The target was a PilZ domain-containing protein with the sequence: MPTSNCRLPISMADPAVQLQRLYLAGFEMQTFDRFPKCVGVVRDNCIALLVPTPDGLQMLGTPGWRMGEVMGVLVETEGRQVFQAKQEIIEATPERLENLRRFRDELTKLIRCESPSAPSH

The starting minibinder had the sequence: MSREERRQRRLARELMRRLRRWARRNLPDPEDRRLILRMYRGLLALARAEGHPLEPRLRRAEGFFRALATIVRAARAAA

Predicted starting complex, target first:
């Protein structure tokens, strides 16, 4: 009976716990007909795609900007950075890039297991 | 019961019916269906206990619930 494994990080292999943590942190969730195995998480106009793996939810690619019902991907064109979805383009202003950076940092933090501090001695 | 509370209960029942229909179609294991619906019901109860406007919370809860069911389906397909 495998009772000695109580010390393993509890959230690394449990996508449902990861998703609940994101929900409680204010992320919105969406699904996609064309991508039935992934979940979109959205906050502050930023969106990322997550997929379940044996190691838990993982980010698929990099976050983008929500443009309607789709994700605008950050690309460089003619020396400028823009978010592009199909034929639509919006400028990746410094403010939008900073929002995207904060979004990625918080998402990464919440996907990882953040156990309470080690017991005090 | 206030008029606003009555409206929120009606919305919650409508969303529960939609979710039950979706789960029946997409989650073949009845235990998975019961778990998902139980968790959604718990989120609704929590939102009501906080006394906040329920409509945005109910839309967020439905989105979370669909996402959770997507993960369960993906796990079943890999097994």

All structures and effects on binding described here were computed rather than measured, and are at best plausible predictions.

## Mutant 1: I71->L

With I71->L, the binder was predicted to grip the target about as well as the parent sequence (the best design so far), which was retained. I71, in the binder's fourth helix, had rested against target P15, L19 and L57. The mutant could not be placed reliably, so its contacts offered no explanation.

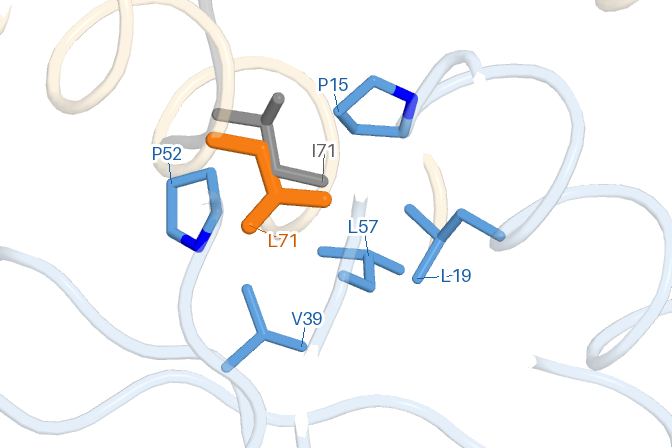
I71->L beside target P15, L19, V39, P52 and L57, with the old side chain gray, the new one orange and target residues blue. The close-ups each come from a single predicted structure, whose polar contacts are dashed; the text follows the consensus of the predictions, so the two can differ.

## Mutant 2: E55->S and R66->E

For the E55->S, R66->E variant, predicted affinity rose sharply, and both substitutions were carried forward. Position 55, in the third helix, made no lasting target contact in either form. In the fourth helix, R66 had only grazed target T31, whereas E66 formed a hydrogen bond with it, a role well suited to a carboxylate.

The binder also shifted. Its L43 left target Y23 for A16 and V17 and gained a backbone hydrogen bond to Q20, while binder R60 lost its hold on Y23. The bond to T31 may have favored this arrangement, but neither substitution was tested alone.

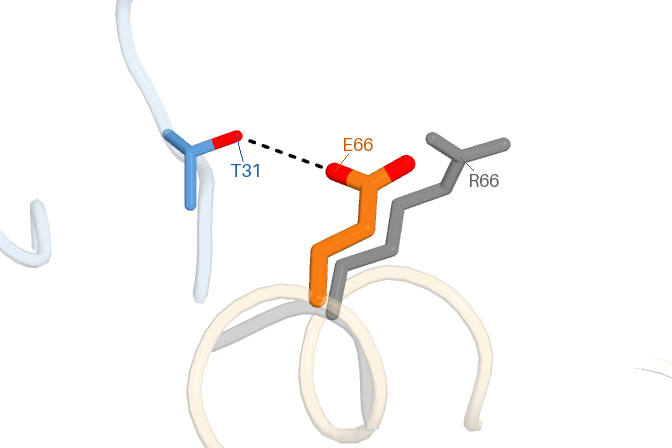
R66->E beside target T31.

## Mutant 3: F64->L

Modeled next was F64->L, which appeared to impair binding severely. F64, in the fourth helix, had nestled among target L19, Q20, Y23 and M29, and the mutant had no dependable binding position. The smaller leucine probably could not replace the ring's broad surface.

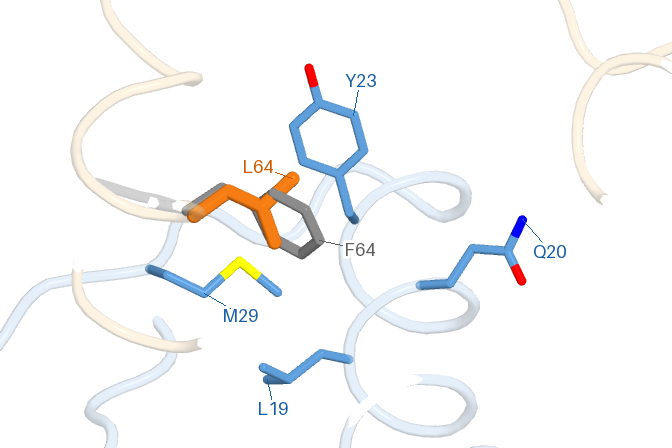
F64->L beside target L19, Q20, Y23 and M29.

## Mutant 4: F64->I

Within the binder, F64->I greatly decreased predicted affinity. Again, no convincing complex emerged. Since isoleucine and leucine are both nonpolar, hydrophobicity alone seemed insufficient at this site.

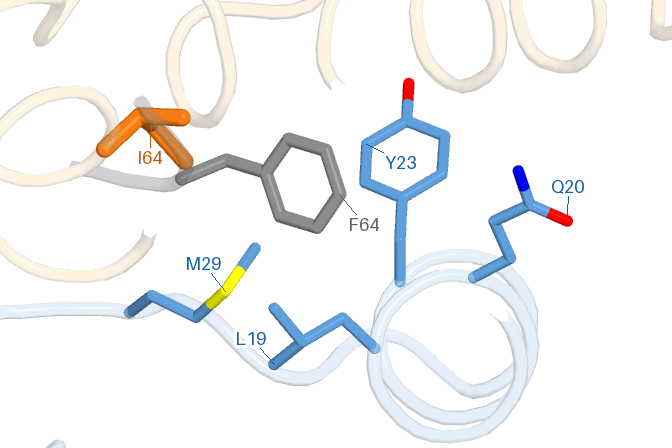
F64->I beside target L19, Q20, Y23 and M29.

## Mutant 5: A67->K

The A67->K mutant was predicted to be strongly affinity-reducing. A67, in the fourth helix, had fitted against target L19, M29 and V39, and lysine left the binder's placement uncertain. A long, charged side chain was presumably hard to accommodate on this nonpolar patch.

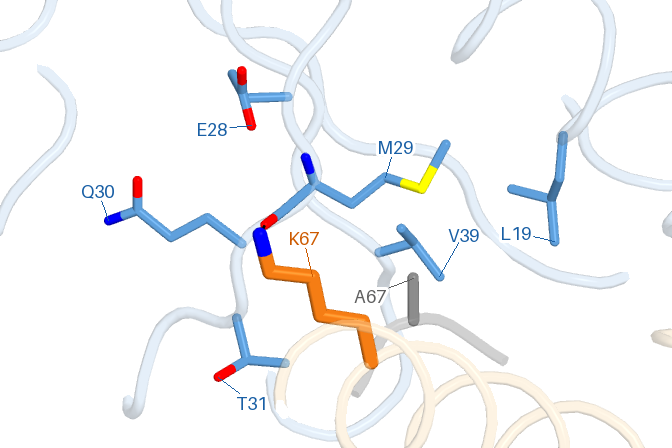
A67->K beside target L19, E28, M29, Q30, T31 and V39.

## Mutant 6: L43->N

With L43->N, the binder was expected to grip the target far less well. L43, in the second helix, had lain against target A16, V17 and Q20. Asparagine kept the V17 and Q20 contacts but traded packing on A16 for a hydrogen bond to its backbone, apparently poor compensation for burying a polar amide.

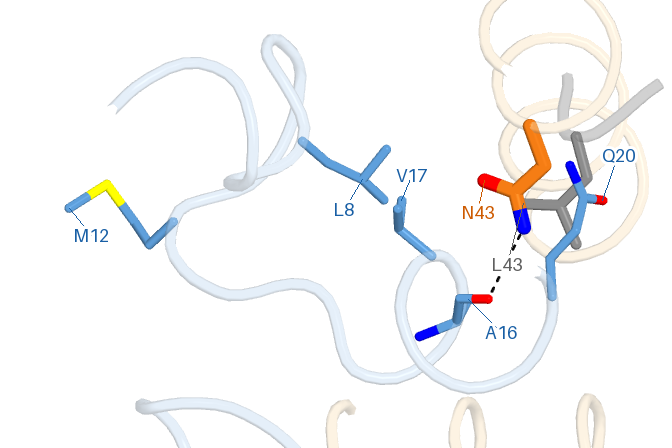
L43->N beside target L8, M12, A16, V17 and Q20.

## Mutant 7: L44->N

For the L44->N variant, computed affinity fell relative to the parent sequence. Both residues merely brushed target Q20, so the contacts did not explain the loss. Asparagine, a poor helix former, may have destabilized the binder's second helix.

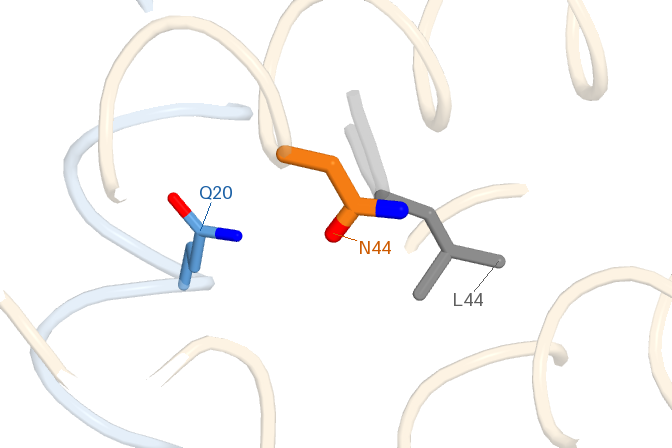
L44->N beside target Q20.

## Mutant 8: E66->S and I71->R

Modeled together, E66->S and I71->R appeared to weaken binding greatly. In the parent sequence, E66 bonded to target T31, and I71 lay among target P15, A16, L19 and P52. The mutant's binding mode was unresolved. Losing the carboxylate, bringing charge into nonpolar surroundings, or both could have been responsible.

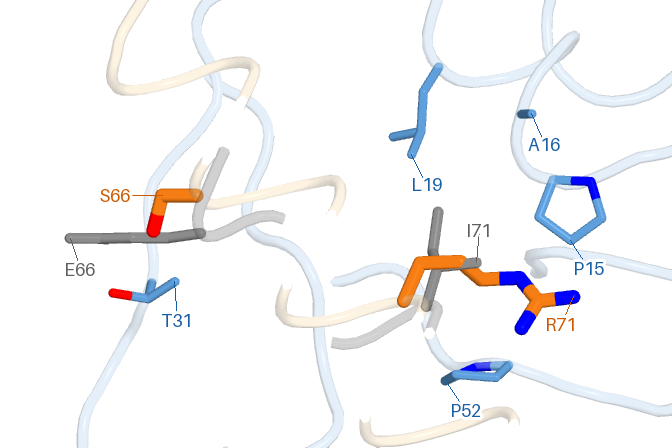
E66->S and I71->R beside target P15, A16, L19, T31 and P52.

## Mutant 9: A47->T and L54->W

The A47->T and L54->W substitutions scarcely altered predicted affinity and were not kept. In place of glancing contacts, T47 in the second helix hydrogen-bonded to target Q20, and W54 in the third covered Q20 and L24. Binder A75 also reached target M12. However, binder L43 lost its bond to Q20 and F64 parted from target M29, possibly offsetting these gains.

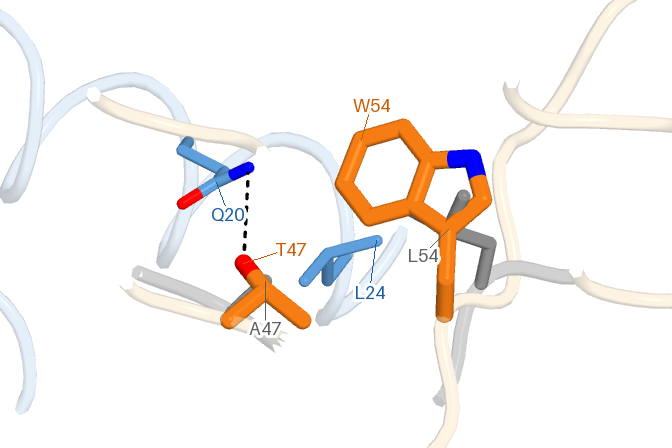
A47->T and L54->W beside target Q20 and L24, with the old binder superimposed on the new pose.

## Mutant 10: A47->R and F64->V

The A47->R, F64->V mutant was classed as strongly affinity-reducing in the prediction. It yielded no trustworthy complex. A47 had only skimmed target Q20, whereas F64 had packed extensively. Loss of the ring was the likelier cause, given the earlier F64 mutants, although arginine may have contributed.

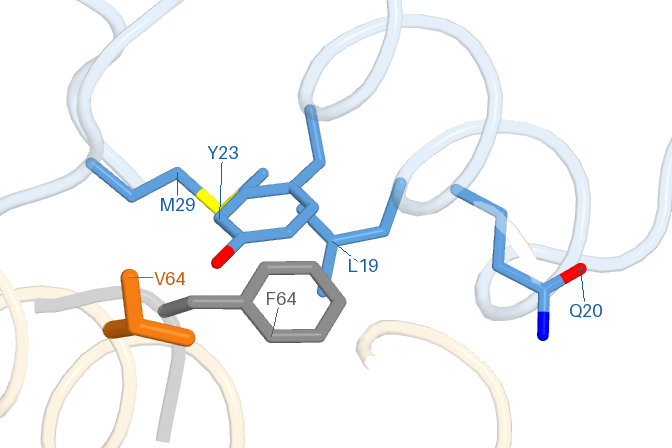
F64->V beside target L19, Q20, Y23 and M29.

## Mutant 11: G63->V and A67->M

With G63->V and A67->M, the binder's predicted grip was much weaker. Both original residues had faced target M29 from the fourth helix, G63 only lightly, and the mutant's position was unclear. Since methionine is uncharged, this result and that of A67->K together suggested little room for bulk here, although the present pair was not separated.

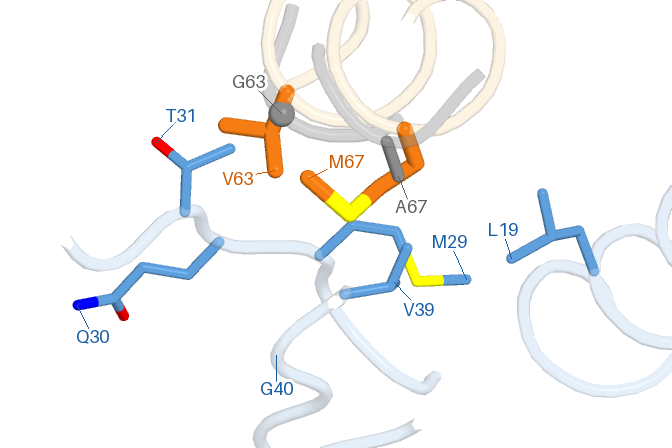
G63->V and A67->M beside target L19, M29, Q30, T31, V39 and G40.

## Mutant 12: R57->F

For the R57->F variant, predicted affinity rose, and it became the parent sequence. R57, in the third helix, had made no persistent target contact. F57 settled against target Q20, Y23 and L24 and formed a backbone hydrogen bond to Y23, while binder T70 gained contact with target C38. The ring probably helped by extending the nonpolar interface along the target helix already engaged by binder F64.

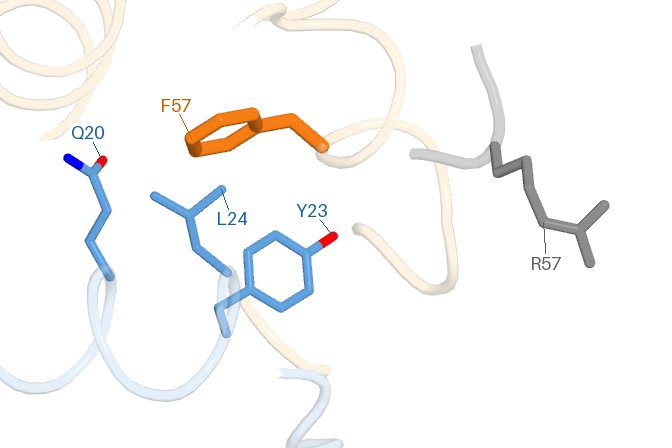
R57->F beside target Q20, Y23 and L24, with the old binder superimposed on the new pose.

## Mutant 13: I71->Y and A79->V

When I71->Y and A79->V were modeled, binding appeared greatly impaired. Tyrosine kept the isoleucine's contacts with target P15, L19 and P52 and added V39 and L57, while the binder's terminal residue 79 remained unengaged. The binder shifted, however, losing the backbone hydrogen bonds from its L43 and R59 to target Q20 and Y23, respectively. Its R60 now packed against Y23 instead of target E28. The bulky ring may have displaced the binder, but its effect was not isolated.

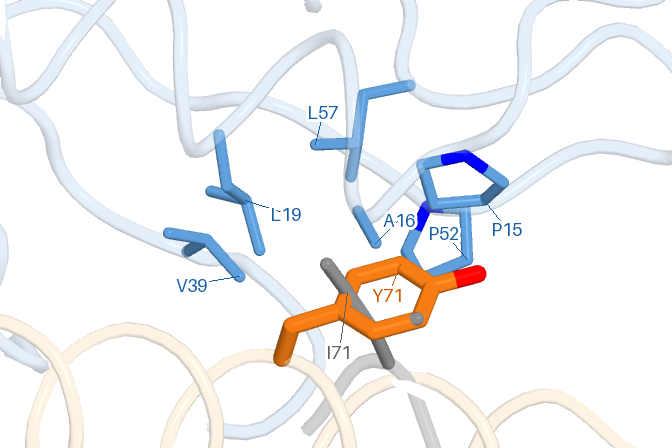
I71->Y beside target P15, A16, L19, V39, P52 and L57.

## Mutant 14: A75->I

Within the binder, A75->I left computed affinity essentially unchanged and was not adopted. A75, late in the fourth helix, had touched target I10, whereas isoleucine found no consistent partner. That contact therefore seemed dispensable.

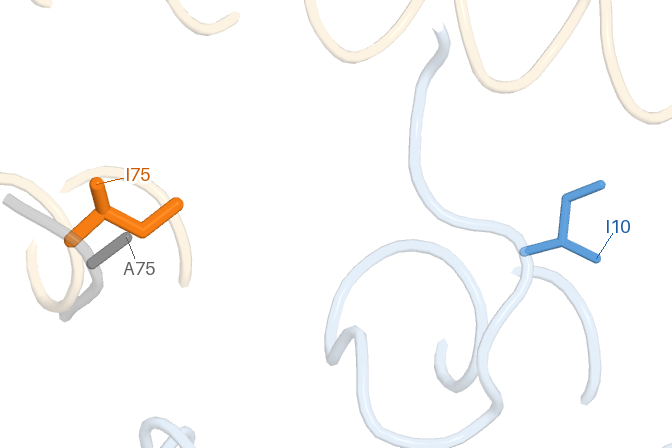
A75->I beside target I10.

## Mutant 15: R60->G and F64->M

The R60->G, F64->M mutant was predicted to be strongly affinity-reducing. R60, in a binder loop, had formed a salt bridge with target E28, whereas glycine only grazed target Y23. M64 held on to target L19 and Y23 but not Q20 or M29. Elsewhere, binder I71 reached target L57, and binder L43 lost its bond to Q20. Either substitution could have accounted for the decline.

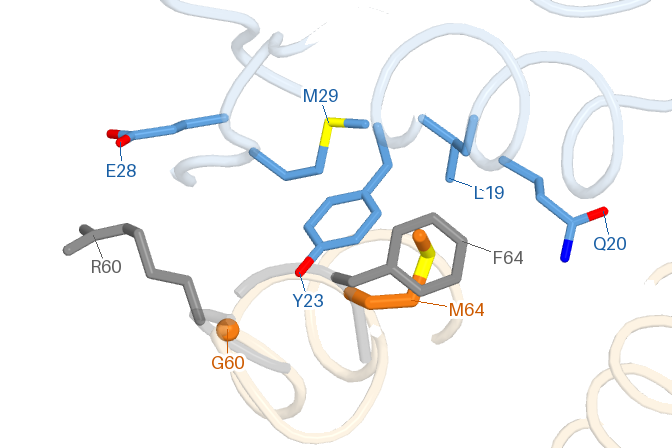
R60->G and F64->M beside target L19, Q20, Y23, E28 and M29.

## Mutant 16: R59->W

With R59->W, the binder was predicted to grip about as well as before, and the parent sequence was retained. This loop position bonded to target Y23 through its backbone in both forms, which probably explained why the side chain mattered little.

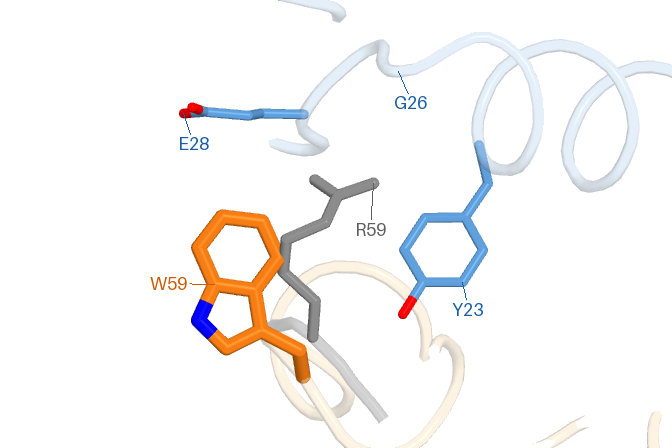
R59->W beside target Y23, G26 and E28.

## The final design and the target's preferences

The best design carried E55->S, R57->F and R66->E, and was predicted to bind far better than the starting minibinder, with a confidently modeled interface.

Its sequence was: MSREERRQRRLARELMRRLRRWARRNLPDPEDRRLILRMYRGLLALARAEGHPLSPFLRRAEGFFEALATIVRAARAAA

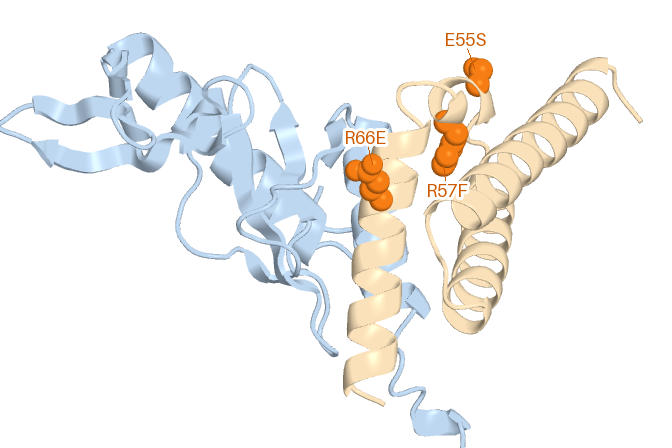
The final complex, with the target pale blue, the binder pale orange and side chains that differ from the start as orange spheres.

The predictions favored a largely nonpolar face on the binder's fourth helix. This comprised phenylalanine at 64 against target L19, Q20, Y23 and M29, a small residue at 67 against target L19, M29 and V39, and a medium-sized aliphatic residue at 71 against target P15, L19 and P52. They also favored leucine at binder positions 43 and 44, the former covering target A16 and V17, and an aromatic ring at 57 over target Y23 and L24. Binder E66 and R60 supplied polar links to target T31 and E28, respectively, although neither was varied alone.

The predictions disfavored aliphatic replacements for binder F64, lysine at 67 and asparagine at 43 or 44. On the less certain evidence of paired substitutions, they also argued against added bulk at 63 and 67 together, and against a charged or large aromatic side chain at 71.